Engineer: The target is methylmalonyl-CoA epimerase from Bacillales, possibly just one domain of it, and the binder is a nanobody.

Target sequence: MNPFLKKVDHVGIAVHSIEERLPYYQDLLGFELTEMDCLVQQEVKVAFLSSGEIDIELLEPIRDGGAVARFLSRKGEGIHHFALQVDDLESCLQAVNEKNASACLGPPVPGARGRTVAFLDPKLFGGVLVELCQRKNERCAE

Starting nanobody: QVQLVETGGGLVQPGGSLRLSCTASGFTDDIYYWTWYRQAPGKQRELVAVIIVALNVTNYTDSVRGRFTISRDNTKNMVYLQMNSLKPEDTAVYYCNVNRDGSWGQGTQVTVSS

Here is the predicted structure of the unmutated complex.
């Protein structure tokens, strides 16, 4: 058991249109829209949805040629990545590296919503992009 | 079989700049990430930079952070390494790779000397 892994933080889903897909998550499944943002540098519009314990991130490309646009062109709509919540990302990465030194695709970097993230080699997971995600200290935000 | 072709190396003075390019062909799988490595004489090949295709997330080894920029052409199977503020310790043969494949190109020589 990895003591640093907590739960699935979110599942990222590439979509052609947030407007077209959002009603199914909200009306059919009861998710609540908690945040929308336009990440210009990443060329993606995002919508975060929550059911309390489950977060979904819808990813819509802003422009042709962005990373999500290329994903859609090659794979169509579908699961783009999922993120695992960790308490201490550096300790988690150390434990992962001890088991497989090639597993991590670099040191932690800033992620969305003020989080710190690292990515694992998708080749190890059959092409699935796995993100390790450390949430910011919420006590400081109070 | 993956074929990798690196270009753009050369002789440059300290403080100068170079832009390396890499093309990949012959692959049968999706490209998940591109990497740049370098190998100085008598040393092991070391990671320089990575770009994760799905989100264009970039990472760098500490010695080049802030000076080198990895990027790719989203419409082509090409990756670039913009190298600024070059130092003599950046002298090496530079190699690209995709998905940490076992195939390597010939690399491109970068020499930084006064």

Where is the site?

Analyst: It spans the target's loop around Leu105 and Pro107, strand residues His80 and Phe119, and the stretch from Asp121 to Lys123. Numbering is sequential along each chain, rather than by an antibody scheme. Every structure and outcome here is computed, with no lab measurement behind it.

Engineer: Can N59K, in CDR2, be regarded as beneficial for engaging the target?

Analyst: No, it is predicted to be detrimental. Asn59 rests against the target's Gly106 and Pro107, hydrogen-bonding to the proline's backbone. The lysine variant has no reliable pose, but a flexible, charged chain may suit this compact loop poorly.

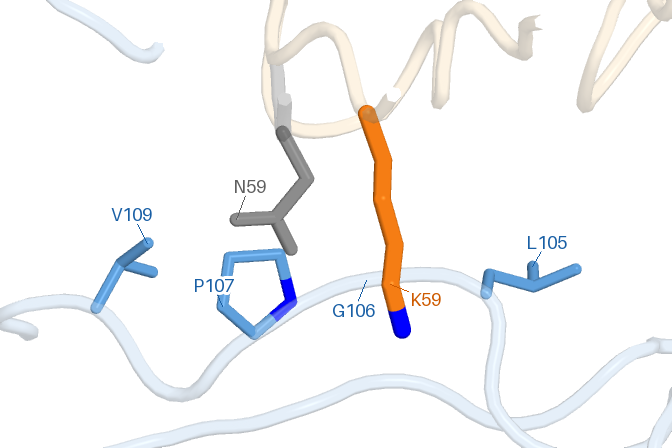
N59K beside target Gly106 and Pro107, with the old side chain gray, the new one orange and target residues blue. In every panel, a dashed line is a polar contact in that particular model; some don't hold up in repeat predictions, and the text doesn't count them.

Engineer: What does D30N do to binding?

Analyst: It weakens predicted binding. Asp30, in CDR1, forms a salt bridge with the target's Lys75. The variant's placement is uncertain, but asparagine keeps the size and drops the charge, suggesting that the charge matters.

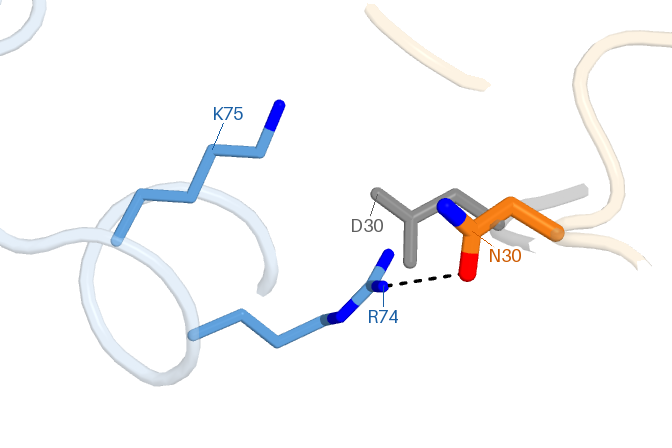
D30N with target Arg74 and Lys75.

Engineer: How does L55V affect recognition of the target?

Analyst: Predicted recognition improves. In CDR2, Leu55 touches the target's His80 and Phe119, whereas valine touches Phe119 and Leu129. The shorter side chain may sit more comfortably among these hydrophobic neighbours. L55V joins the baseline.

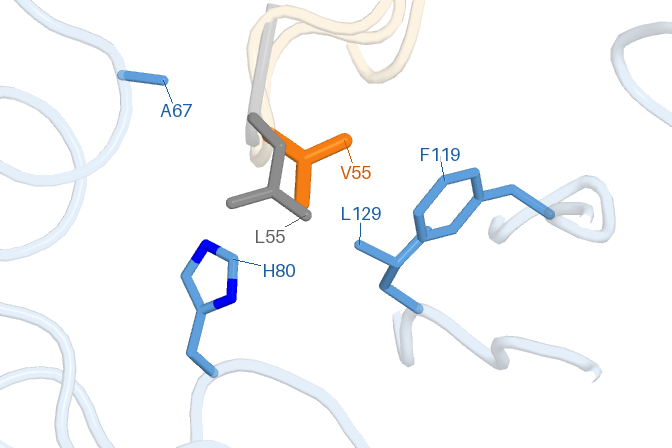
L55V with target His80, Phe119 and Leu129.

Engineer: Is N99E, in CDR3, beneficial?

Analyst: No, it is predicted to be highly detrimental, with no dependable pose. Asn99 hydrogen-bonds to the target's Lys123 through its backbone, which glutamate also has, so that contact doesn't explain the loss. A nearby lysine is no guarantee that an acid will help.

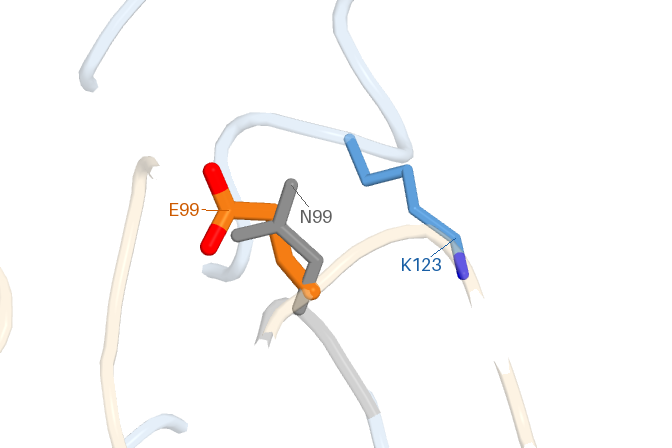
N99E laid onto the earlier design's pose, beside target Lys123.

Engineer: What does Y33L do?

Analyst: It weakens modelled binding. Tyr33, in CDR1, lies against the target's Leu105, Asp121 and Pro122 and hydrogen-bonds to Asp121. The variant cannot be placed with confidence. Leucine lacks both the ring and the hydroxyl, and either could matter.

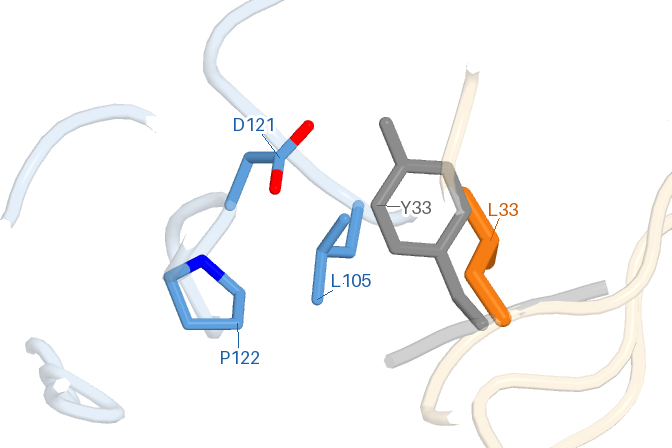
Y33L with target Leu105, Asp121 and Pro122.

Engineer: Help me understand the effect of Y32W, next door.

Analyst: Recognition is expected to suffer. Tyr32 nestles against the target's Pro122, Lys123 and Gly127. Tryptophan leaves the pose unresolved, and its larger ring system may be too bulky there.

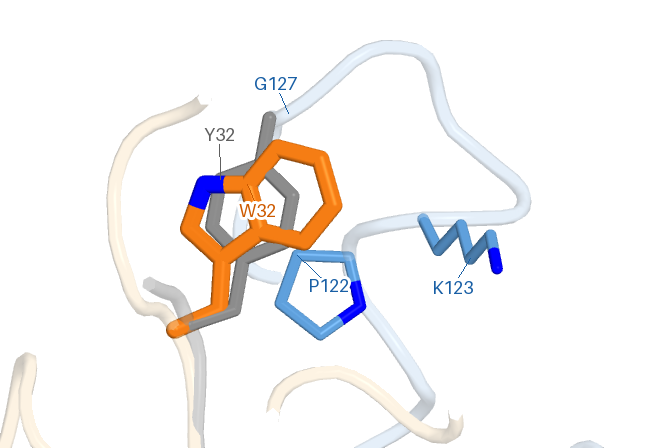
Y32W with target Pro122, Lys123 and Gly127.

Engineer: Can Y32E be counted as beneficial?

Analyst: No, the prediction is far worse, without a trustworthy pose. Glutamate could in principle pair with the target's Lys123, but it gives up the flat ring that probably covers Pro122 and Gly127.

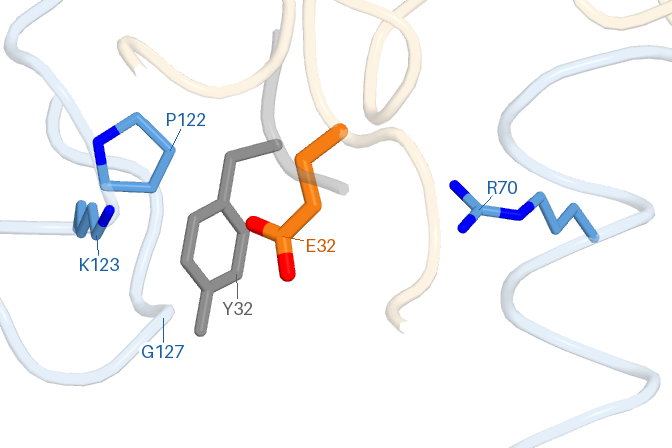
Y32E with target Pro122, Lys123 and Gly127.

Engineer: What does R100H do to binding?

Analyst: It weakens predicted binding. In the baseline, CDR3's Arg100 touches the target's Ser102 and hydrogen-bonds to the backbone of Ser102 and Cys104. No convincing pose emerges for histidine, whose short, rigid ring may fit this stretch awkwardly.

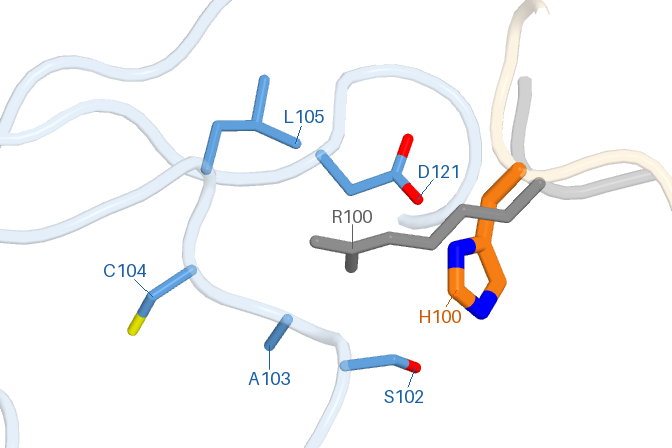
R100H with target Ser102, Cys104 and Asp121.

Engineer: How does I52V affect recognition?

Analyst: Modelled recognition suffers. Ile52, in CDR2, sits against the target's Leu105 and Phe119. The variant's pose is uncertain, but valine is one carbon smaller and may underfill this hydrophobic spot.

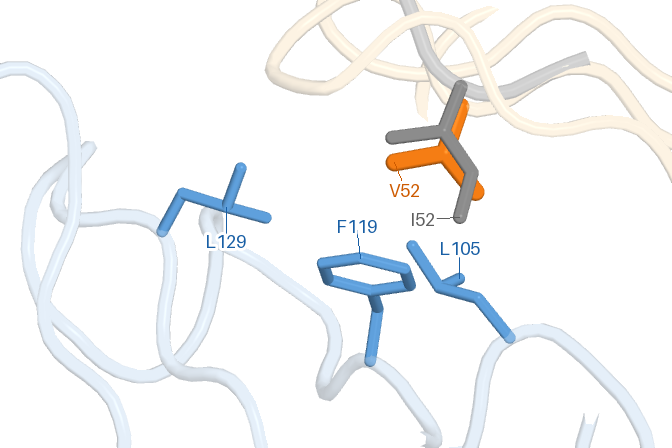
I52V laid onto the earlier design's pose, with target Leu105 and Phe119.

Engineer: Is R100N beneficial?

Analyst: No, it is predicted to be inconsequential. Asparagine gives up arginine's bonds to the target's Ser102 and Cys104 and only grazes Lys123. Those bonds therefore seem dispensable, so their loss alone wouldn't explain the histidine result. The baseline keeps Arg100.

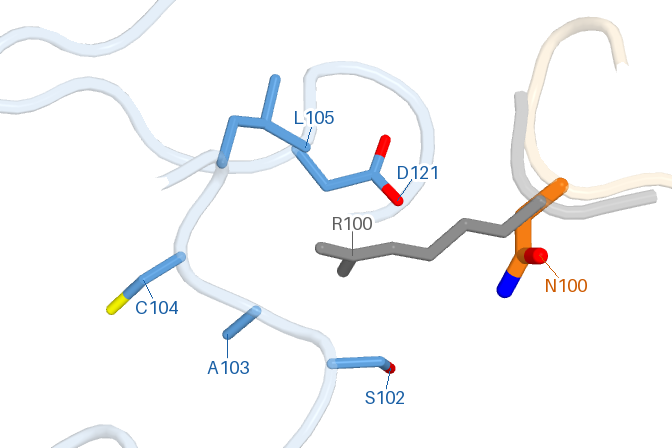
R100N with target Ser102, Cys104 and Asp121.

Engineer: What does N59F do?

Analyst: It strengthens predicted binding. In the current baseline, Asn59 touches the target's Gly106 and Pro107 and hydrogen-bonds to the Leu105 backbone. Phenylalanine loses that bond, keeps the packing and reaches Val109. A flat ring plausibly suits the glycine and proline surface better than asparagine or lysine. N59F is carried forward.

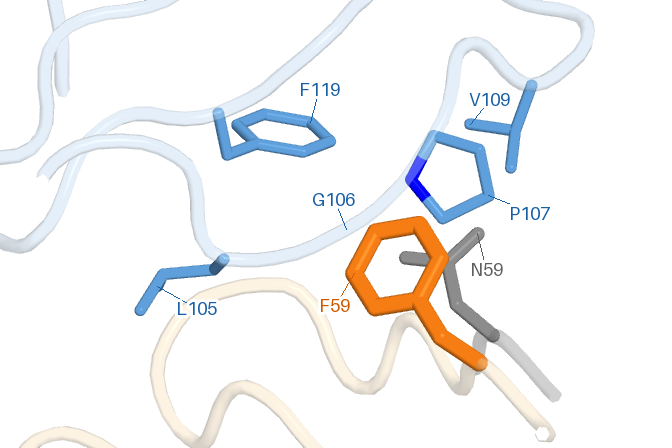
N59F with target Gly106, Pro107 and Val109.

Engineer: What is the effect of R100L on recognition?

Analyst: It suffers badly in the prediction, and no credible pose remains. Leucine's side chain cannot make arginine's hydrogen bonds to the target backbone, but asparagine managed without them. The likelier trouble is a greasy group in polar surroundings.

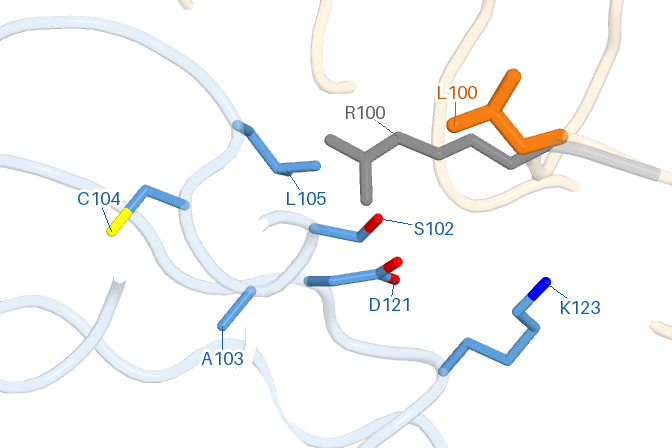
R100L laid onto the earlier design's pose, with target Ser102, Cys104 and Lys123.

Engineer: Can F59H be regarded as beneficial?

Analyst: Yes, it is predicted to help. Histidine keeps a ring against the target's Gly106 and Pro107 but no longer reaches Val109, so that contact appears unnecessary. The contacts don't explain the gain, though a smaller, more polar ring may fit better. His59 enters the baseline.

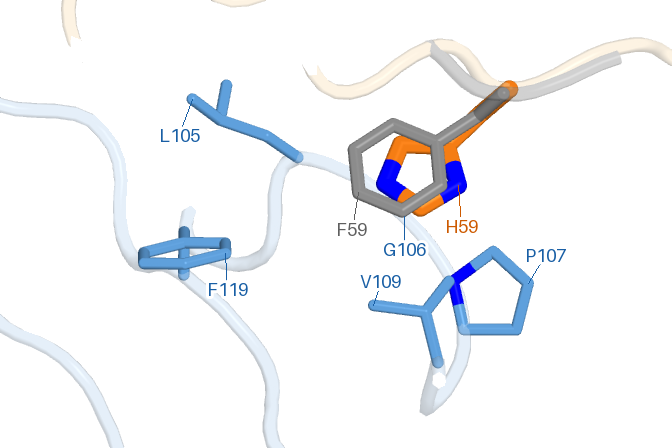
F59H with target Gly106, Pro107 and Val109.

Engineer: What does V50R do to binding?

Analyst: It strengthens computed binding. Val50, in CDR2, only brushes the target's Leu105. Arginine lies against that leucine and hydrogen-bonds to its backbone, so its length and polar tip probably both contribute. V50R is kept.

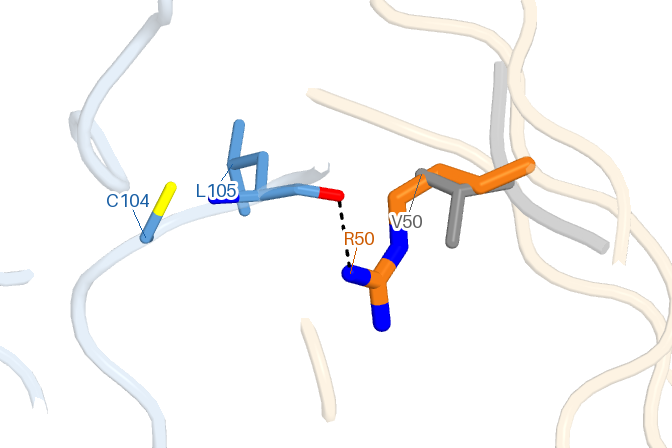
V50R with target Cys104 and Leu105.

Engineer: How does Y32E affect recognition on this baseline?

Analyst: Predicted recognition suffers, less sharply than before, and this time there is a pose to read. Glutamate retains tyrosine's contact with the target's Pro122 but loses Lys123 and Gly127. The binder's Asn99 also loses its backbone bond to Lys123, suggesting that Tyr32 supports neighbouring contacts too.

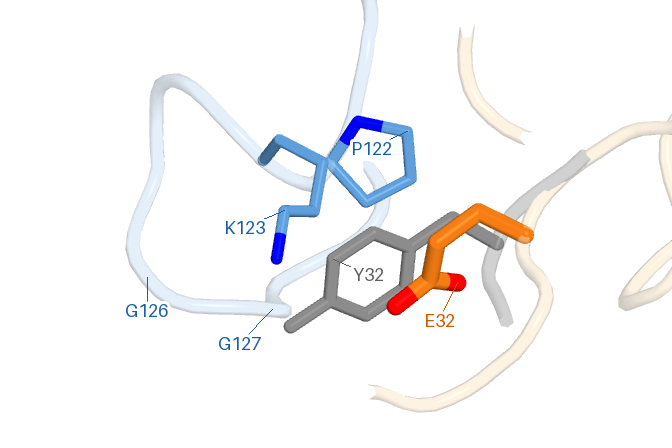
Y32E with target Pro122, Lys123 and Gly127.

Engineer: Is R50Y beneficial?

Analyst: No, it is predicted to be strongly detrimental, and the variant has no reliable placement. A rigid tyrosine probably cannot follow arginine's path along the target's Leu105 to its backbone, and may crowd the loop.

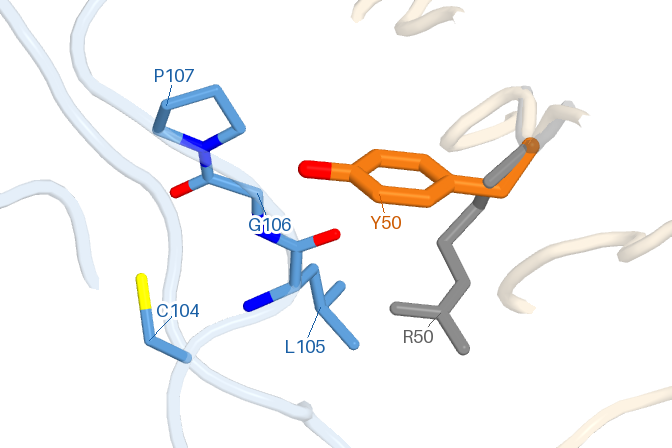
R50Y laid onto the earlier design's pose, with target Leu105, Gly106 and Pro107.

Engineer: Which design comes out best overall?

Analyst: The one carrying V50R/L55V/N59H, all in CDR2. It is predicted to be far better than the start, although confidence in its interface is only moderate.

Final nanobody: QVQLVETGGGLVQPGGSLRLSCTASGFTDDIYYWTWYRQAPGKQRELVARIIVAVNVTHYTDSVRGRFTISRDNTKNMVYLQMNSLKPEDTAVYYCNVNRDGSWGQGTQVTVSS

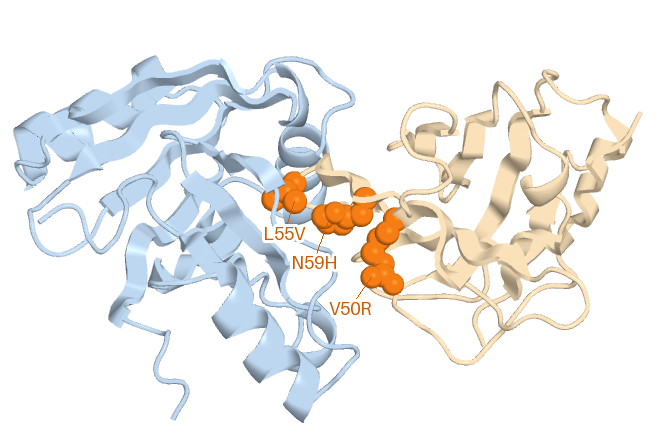
The final complex, with the target pale blue, the binder pale orange and side chains that differ from the start as orange spheres.

Engineer: So what does this target want from a binder?

Analyst: The predictions favor hydrophobic side chains of the proper size around the target's Phe119, with isoleucine at binder position 52 and valine at 55. Along the target's Leu105 to Pro107 loop, they favor a long hydrogen-bond donor, arginine, at 50 and a ring, preferably histidine, at 59. In CDR1, they favor tyrosines at 32 and 33 around the target's Pro122, and a negative charge at 30 facing its Lys75. Binder position 100 accepts arginine or asparagine.

They argue against glutamate at binder positions 32 or 99, tyrosine at 50 and leucine at 100 most strongly. Also disfavored are asparagine at 30, tryptophan at 32, leucine at 33, valine at 52, lysine at 59 and histidine at 100.